Mutational analysis of a minibinder against a gamma-glutamylcyclotransferase

The target is gamma-glutamylcyclotransferase from a Saprospiraceae bacterium.

Target sequence: MIPRSLEALIPETLFVYGTLRLEYTNEAAQRIRAECVYIGQGLIHGKLLDLGNYPGAIFSNEKASWIYGQCFRLPPSSGPLLQFLDDYEGDEYRREVYEVSCWHGRILVMSYHLKKLRDAPVIQHGDWYTYQTRRDSKKLS

Starting binder sequence: LDLDELLLFLFGGDYKPEEAAKEVVKTHPNLTYEEIKERAEEFLEMVKGYNPDAKEIIEEFLKYAKEAKEKLSQ

Co-folded model of the target and the binder:
């Protein structure tokens, strides 16, 4: 018995900016593609940190930088998927509601942010996949 | 969407330079071509280190932005 206003505060869209993006083949990313509908690119203000094998976002209203990501419309019964993703992201991240700029306007989404700022390199252009690809090509031995 | 957001979508691959240029001009009719160009070149500088196609994408975007501005000034 949830009031209609509370349902309106729970977005039907997930924003992913890291290893859950379309370019990745891990189990969680594949499950998102299987159960959700890709609806387009999105932008949120904030800092994107290089944590090694995955990124972390600190979202903010500060306009200094953007984080690039991808928006997926969740299935009608999204609880099992969201629980799986919460487990995948672990204790370092929290899922909260944010406003995303996308091609057809601004929408509310859920996304995972890093709970604590870390002393880690900042990805200036906000695009984890392009950053990781360039970084890892330089590490080839 | 503001100019910066439309320019950022340009590099994501979902939208072609012509589509982005038309949208910028349609939604920001008061921006001059010179203002659009200046900001687009700032974005090129920001992304060229990680997007090898960035120069071509921006050049194509600006071609269509100029064409779209010329049609508006009719």

All structures and binding effects described here are predicted by computation, not measured.

1. For the Glu5Met + Asn51Gly variant, the predicted binding affinity declines. The mutations remove a charge from the binder's first helix and a polar side chain from a loop. Neither the starting binder nor the variant can be placed reliably on the target, so contacts cannot explain the difference. The starting binder remains the parent sequence.

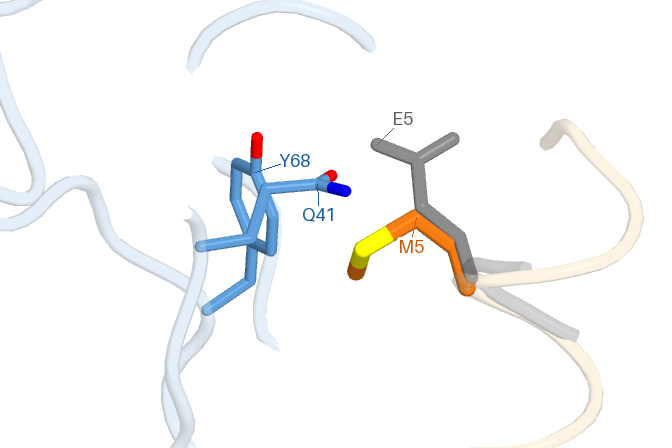
Glu5Met near target Gln41 and Tyr68, with the earlier binder superimposed on the new pose, the old side chain in gray, the new one in orange and target residues in blue. Only one of the repeated predictions is pictured each time, with dashes for its possible hydrogen bonds; only those that persist from model to model count as bonds in the text.

2. Introducing Leu6Ile + Leu8Met + Gly49Glu is predicted to raise binding to the target. A well-defined complex now emerges. In the binder's first helix, Ile6 rests against target Trp103, and Met8 lies across the target strand residues Leu43 and Trp66. In the third helix, Glu49 lies along target Arg134 and forms salt bridges with it and with target Lys138. Nonpolar side chains thus meet a hydrophobic surface while an acid meets a basic one, although the separate contributions are unresolved. This design becomes the parent sequence.

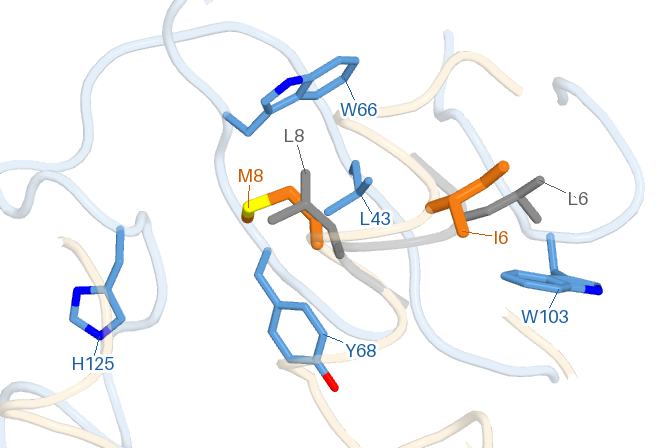
Leu8Met and Leu6Ile with target Leu43, Trp66, Tyr68, Trp103 and His125.

3. The modelled complex between the target and the Tyr15Ala + Met46Trp + Val47Ala variant binds less tightly than that of the parent sequence. In the binder's loop, Ala15 still reaches target Trp103 but gives up the tyrosine's contact with target Gln41. In the third helix, Trp46 meets target His125 as methionine did, and Ala47 loses the valine's marginal contact there. Binder Asp4 gains contact with target Trp66, but binder Asp14, Glu49 and Tyr50 lose their links to target Tyr38, Lys138 and His125, respectively. These scattered losses suggest a less well-seated binder, and the mutations are discarded.

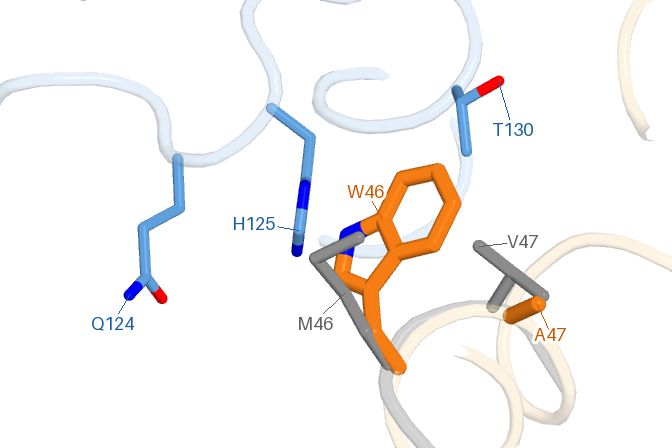
Met46Trp and Val47Ala near target Gln124, His125 and Thr130, with the earlier binder superimposed on the new pose.

4. Once Leu1Met + Asp2Ser + Asp14Gln is introduced, the binder is predicted to become a much weaker one. In the parent sequence, Leu1 touches target Trp103 and Asp2 has no persistent partner. The binder's loop residue Asp14 hydrogen-bonds to target Tyr38 and engages target Gln41 through packing and a backbone hydrogen bond. The variant has no reliable binding mode. Disturbing this polar anchor may contribute, but the three mutations cannot be separated, and none is kept.

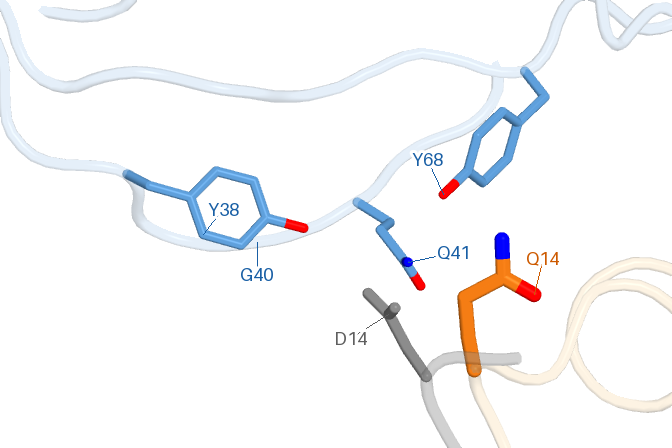
Asp14Gln with target Tyr38, Gly40, Gln41 and Tyr68.

5. Grafting Glu5Val + Gly12Leu + Asp14Thr onto the parent sequence greatly loosens its predicted grip on the target. Binder Glu5 normally lies against target Leu43 and Trp66, hydrogen-bonds to target Ser101 and pairs with target Arg106. Binder Gly12, at the end of the same helix, makes a backbone hydrogen bond to target Tyr68, and binder Asp14 holds target Tyr38 and Gln41. With all three polar attachments altered, the variant's position becomes uncertain. The cost cannot be assigned to one site, and the parent sequence stands.

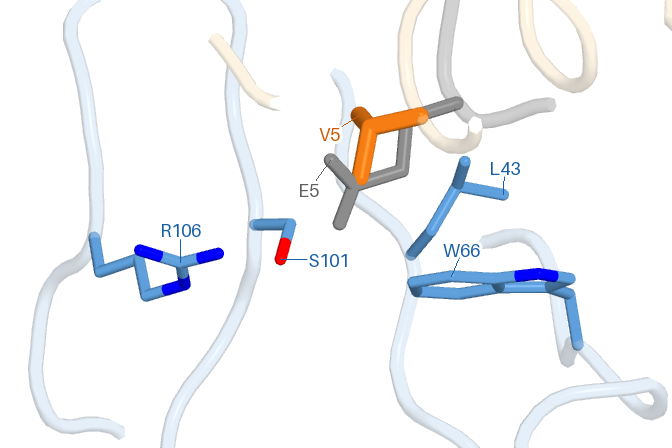
Glu5Val with target Leu43, Trp66, Ser101 and Arg106.

6. For the Phe9His variant, the computed binding affinity declines sharply. Phe9 projects from the binder's first helix into a patch formed by target Gln41, Gly42, Leu43, Cys102 and Trp103. With histidine, no dependable complex is obtained. The smaller, more polar ring probably fills this largely nonpolar site poorly and is costly to remove from water. Phe9 is retained.

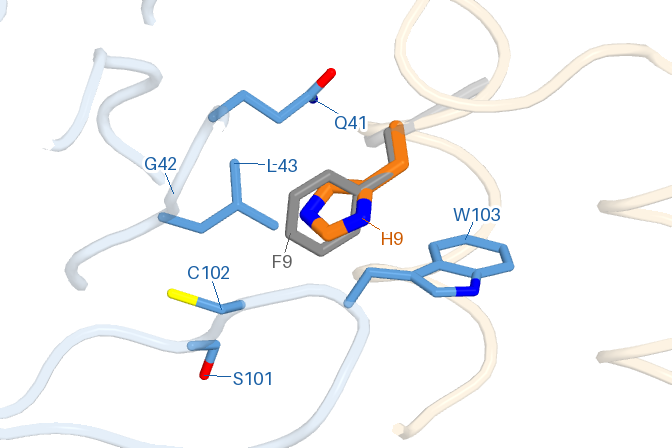
Phe9His, superimposed on the earlier pose, with target Gln41, Gly42, Leu43, Ser101, Cys102 and Trp103.

7. Introducing Leu1Val + Tyr15Phe + Glu49Gln is expected to lower binding to the target substantially. The mutations shorten one binder side chain touching target Trp103, remove the hydroxyl from another that touches target Gln41 and Trp103, and neutralize the partner of target Arg134 and Lys138. Although each looks conservative, the variant finds no well-defined pose. Loss of the salt bridges is a plausible cause, but is not tested alone. The parent sequence is unchanged.

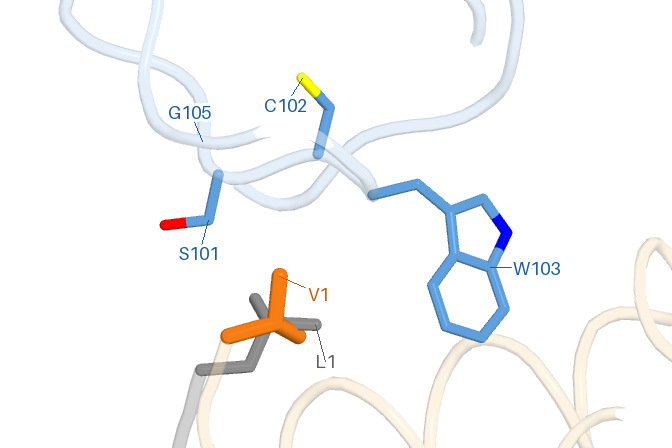
Leu1Val with target Ser101, Cys102, Trp103 and Gly105.

8. The complex between the target and the Tyr15Ile variant is predicted to bind more tightly than that of the parent sequence. Ile15 keeps the tyrosine's contact with target Trp103 and drops that with target Gln41. Binder Asp14 gains a hydrogen bond to target Gln41, and Glu19 in the binder's second helix now packs against and hydrogen-bonds to target Trp103. A compact, branched side chain may cover the indole while leaving its neighbors room to approach. The alanine in design 3 offered less nonpolar surface, though other mutations accompanied it. Tyr15Ile is carried forward.

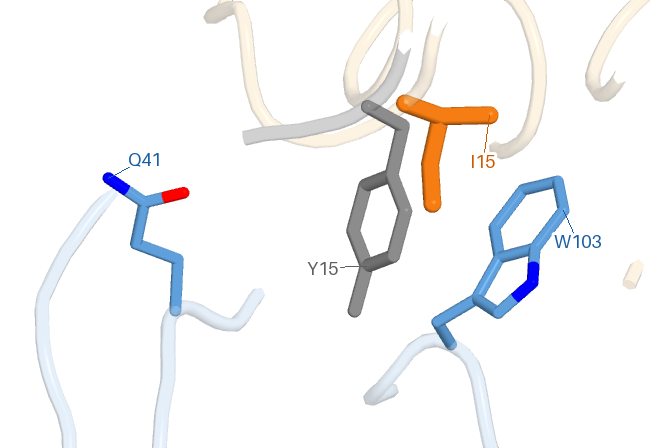
Tyr15Ile with target Gln41 and Trp103.

9. Once Gly12Phe + Glu49Gly is introduced, the binder becomes a weaker one in the prediction. Phe12 preserves the backbone hydrogen bond to target Tyr68 and adds packing against target Tyr68, His125, Asp127 and Thr130. Gly49 forfeits the packing against target Arg134 and the salt bridges to target Arg134 and Lys138, making only a backbone hydrogen bond to the arginine. Binder Asp14 also trades packing for a backbone hydrogen bond at target Gln41. The added aromatic surface apparently fails to offset the lost charge pairing, and glycine may destabilize the helix. Neither mutation is kept.

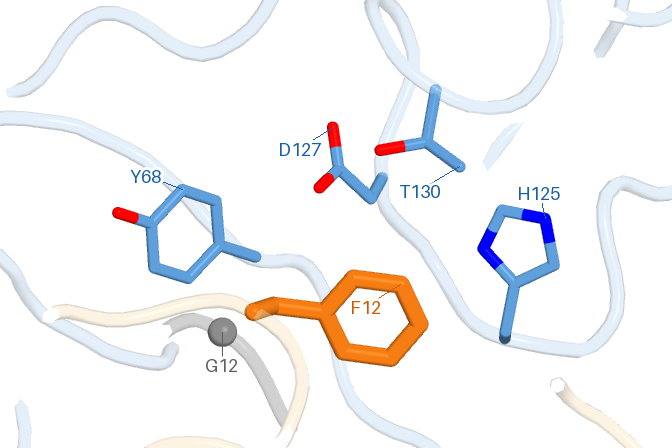
Gly12Phe with target Tyr68, His125, Asp127 and Thr130.

10. Grafting Glu5Leu onto the parent sequence severely loosens its modelled grip on the target. No trustworthy pose remains. Leucine could in principle cover target Leu43 and Trp66, but it cannot reproduce the glutamate's hydrogen bond to target Ser101 or its salt bridge to target Arg106. Together with the declines in designs 1 and 5, this suggests that a purely nonpolar side chain is unsuitable here. Binder Glu5 is retained.

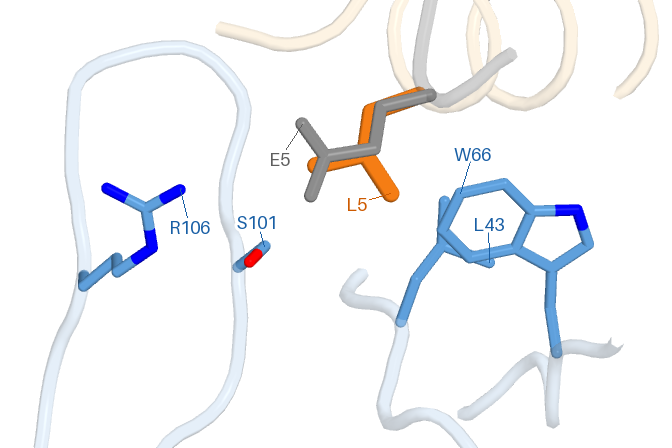
Glu5Leu with target Leu43, Trp66, Ser101 and Arg106.

11. For the Asp4Glu + Asp14Gln variant, the predicted binding affinity declines. Glu4, in the binder's first helix, only grazes target Trp66, as aspartate did. Gln14 still packs against target Gln41, with hydrogen bonds that now involve the backbone of each residue. Elsewhere, binder Glu5 loses its salt bridge to target Arg106. That loss or the neutralization of position 14 may matter, but the contacts do not settle the cause. The parent sequence stands.

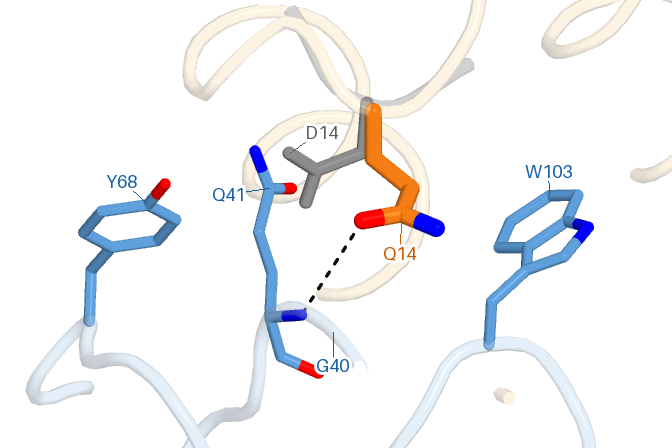
Asp14Gln with target Gly40, Gln41, Tyr68 and Trp103.

12. Introducing Asp4Val is predicted to raise binding to the target. Valine, like aspartate, merely brushes target Trp66. Binder Phe9 and Asp14 gain backbone hydrogen bonds to target Gln41, while Asp14 loses its earlier hydrogen bond to that residue and binder Glu5 loses its salt bridge to target Arg106. The benefit therefore seems indirect, perhaps arising because removing a charge from the acidic first helix lets it settle differently. The Arg106 salt bridge appears dispensable. This design becomes the parent sequence.

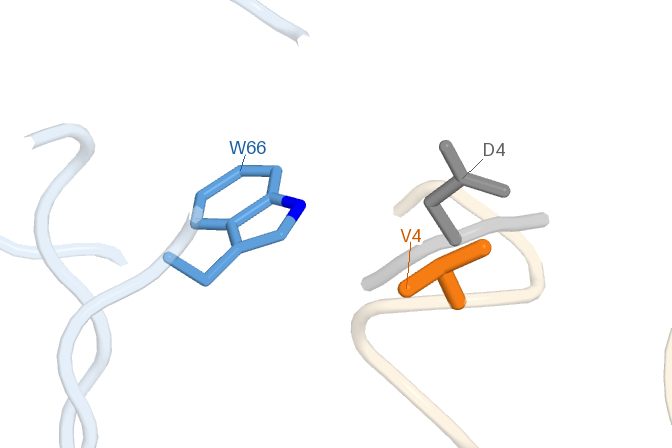
Asp4Val with target Trp66.

13. The computed complex between the target and the Tyr50Ser variant binds less tightly than that of the parent sequence. Tyr50, in the binder's third helix, spans target His125, Thr130, Tyr131 and Arg134. Serine hydrogen-bonds to His125 and still touches it and Thr130, but falls short of Tyr131 and Arg134. Binder Met46 and Val47 gain contact with target Gln124 and His125, respectively, while binder Glu49 stops packing against target Arg134. The broad ring is probably worth more than these replacements, and Tyr50 is retained.

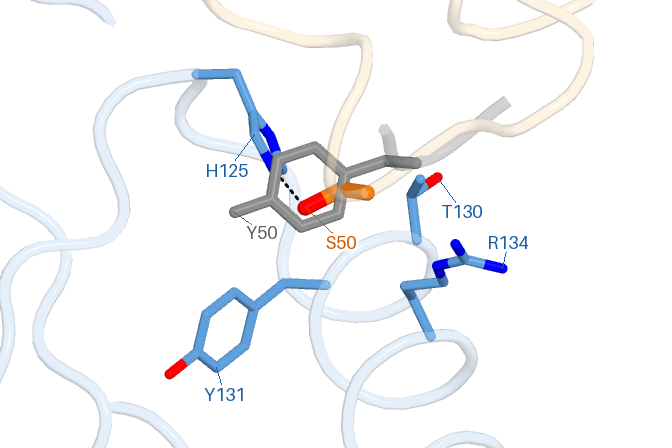
Tyr50Ser with target His125, Thr130, Tyr131 and Arg134.

14. Once Asp14Ile is introduced, the binder is expected to become a far weaker one. Binder Asp14 hydrogen-bonds to target Tyr38, lies against target Tyr38 and Gln41, and makes a backbone hydrogen bond to the latter. The variant cannot be positioned with confidence. Isoleucine has no side-chain hydrogen-bond acceptor, and its branching may strain the loop, so the site likely needs more than nonpolar bulk. The mutation is discarded.

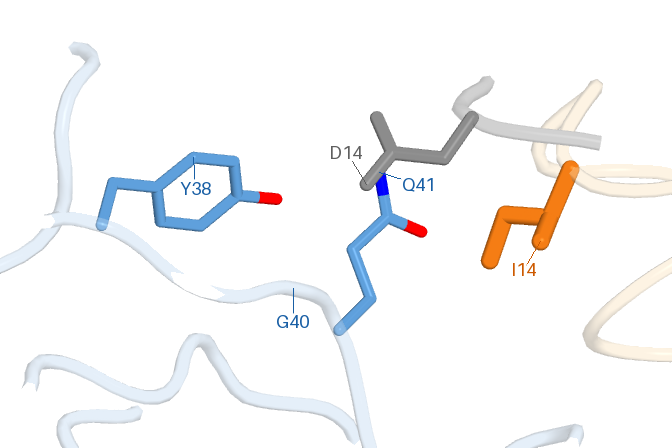
Asp14Ile with target Tyr38, Gly40 and Gln41.

15. Grafting Val4Glu + Met8Leu onto the parent sequence loosens its predicted grip on the target. Glu4 makes fuller contact with target Trp66 than valine did, and Leu8 meets target Leu43 and Trp66 as methionine did. However, binder Glu5 loses contact with target Trp66 and its hydrogen bond to target Ser101, and binder Asp14 loses its backbone hydrogen bond to target Gln41. The restored charge or the less flexible leucine may shift the first helix. Val4 and Met8 are retained.

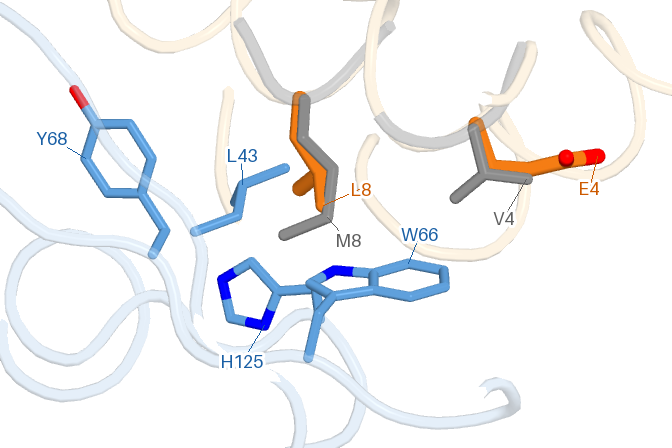
Met8Leu and Val4Glu with target Leu43, Trp66, Tyr68 and His125.

16. For the Leu1Met + Asp14Glu variant, the modelled binding affinity improves. Met1 takes over the leucine's contact with target Trp103. Glu14 keeps the hydrogen bond to target Tyr38 and the packing against target Tyr38 and Gln41, but lacks the backbone hydrogen bond to Gln41. Binder Phe9 loses contact with target Gly42. No new contact accounts for the gain, which cannot be credited to either mutation alone. Unlike the glutamine, threonine and isoleucine tried at position 14, glutamate preserves the carboxylate. Both mutations are carried forward.

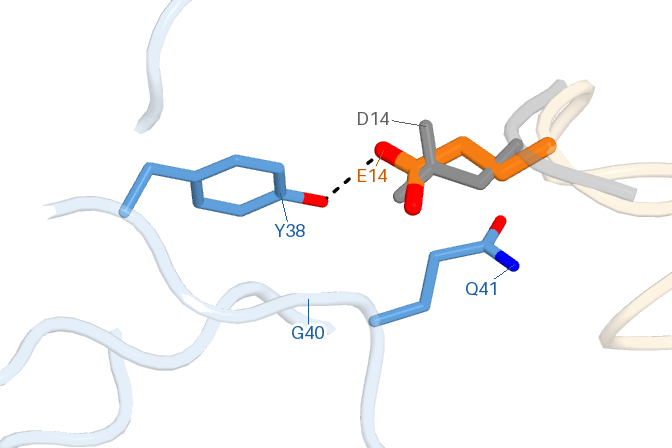
Asp14Glu with target Tyr38, Gly40 and Gln41.

17. Introducing Phe9Val is predicted to lower binding to the target drastically. Binder Phe9 lies against target Gln41, Leu43, Cys102 and Trp103 and makes a backbone hydrogen bond to Gln41. With valine, the complex is no longer well defined. Valine is nonpolar but probably too short to fill the site, which, alongside the histidine result, suggests that both size and hydrophobicity matter. Phe9 is retained.

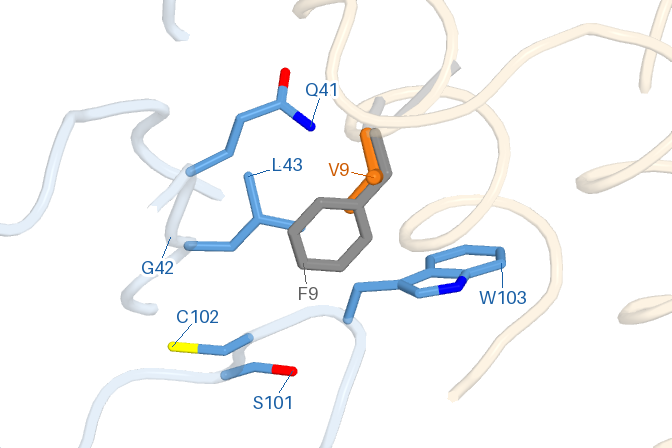
Phe9Val, superimposed on the earlier pose, with target Gln41, Gly42, Leu43, Ser101, Cys102 and Trp103.

The best binder overall is design 16, which carries Leu1Met + Asp4Val + Leu6Ile + Leu8Met + Asp14Glu + Tyr15Ile + Gly49Glu. It is predicted to bind far better than the starting binder, through a confidently modelled interface.

Final binder sequence: MDLVEILMFLFGGEIKPEEAAKEVVKTHPNLTYEEIKERAEEFLEMVKEYNPDAKEIIEEFLKYAKEAKEKLSQ

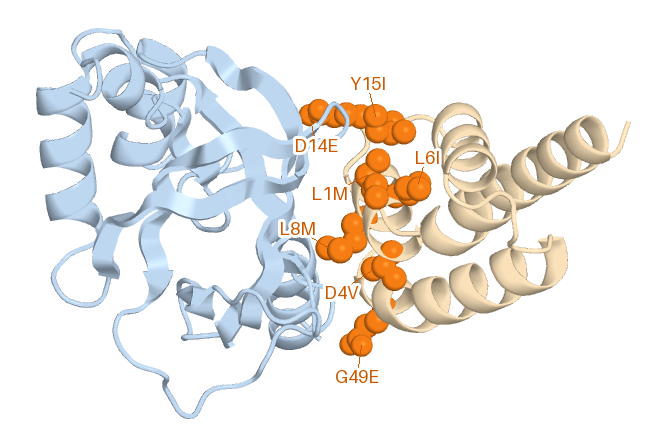
The whole final complex, with the target in pale blue, the binder in pale orange and side chains that differ from the start as orange spheres.

Against this target, the predictions favor nonpolar coverage of Leu43, Trp66, Cys102 and Trp103. Binder Phe9 is central, and Met8 covers target Leu43 and Trp66. Binder Met1, Ile6 and Ile15 surround target Trp103, joined by binder Glu19 and Glu23, with isoleucine preferred to tyrosine at position 15. Acidic side chains are favored at binder position 5, facing target Ser101, at position 14, facing target Tyr38 and Gln41, and at position 49, facing target Arg134 and Lys138, although the evidence for position 49 comes only from combined mutations. Binder Tyr50 supplies a broad ring against target His125, Thr130, Tyr131 and Arg134, with binder Met46 also resting on His125. At the peripheral binder position 4, valine is favored over an acid.

The predictions argue against a smaller or more polar residue at binder position 9, nonpolar replacements at positions 5 and 14, loss of charge at position 49 and truncation at position 50. They also caution against judging a design by added contacts alone, since several variants gain new ones while their predicted affinity falls.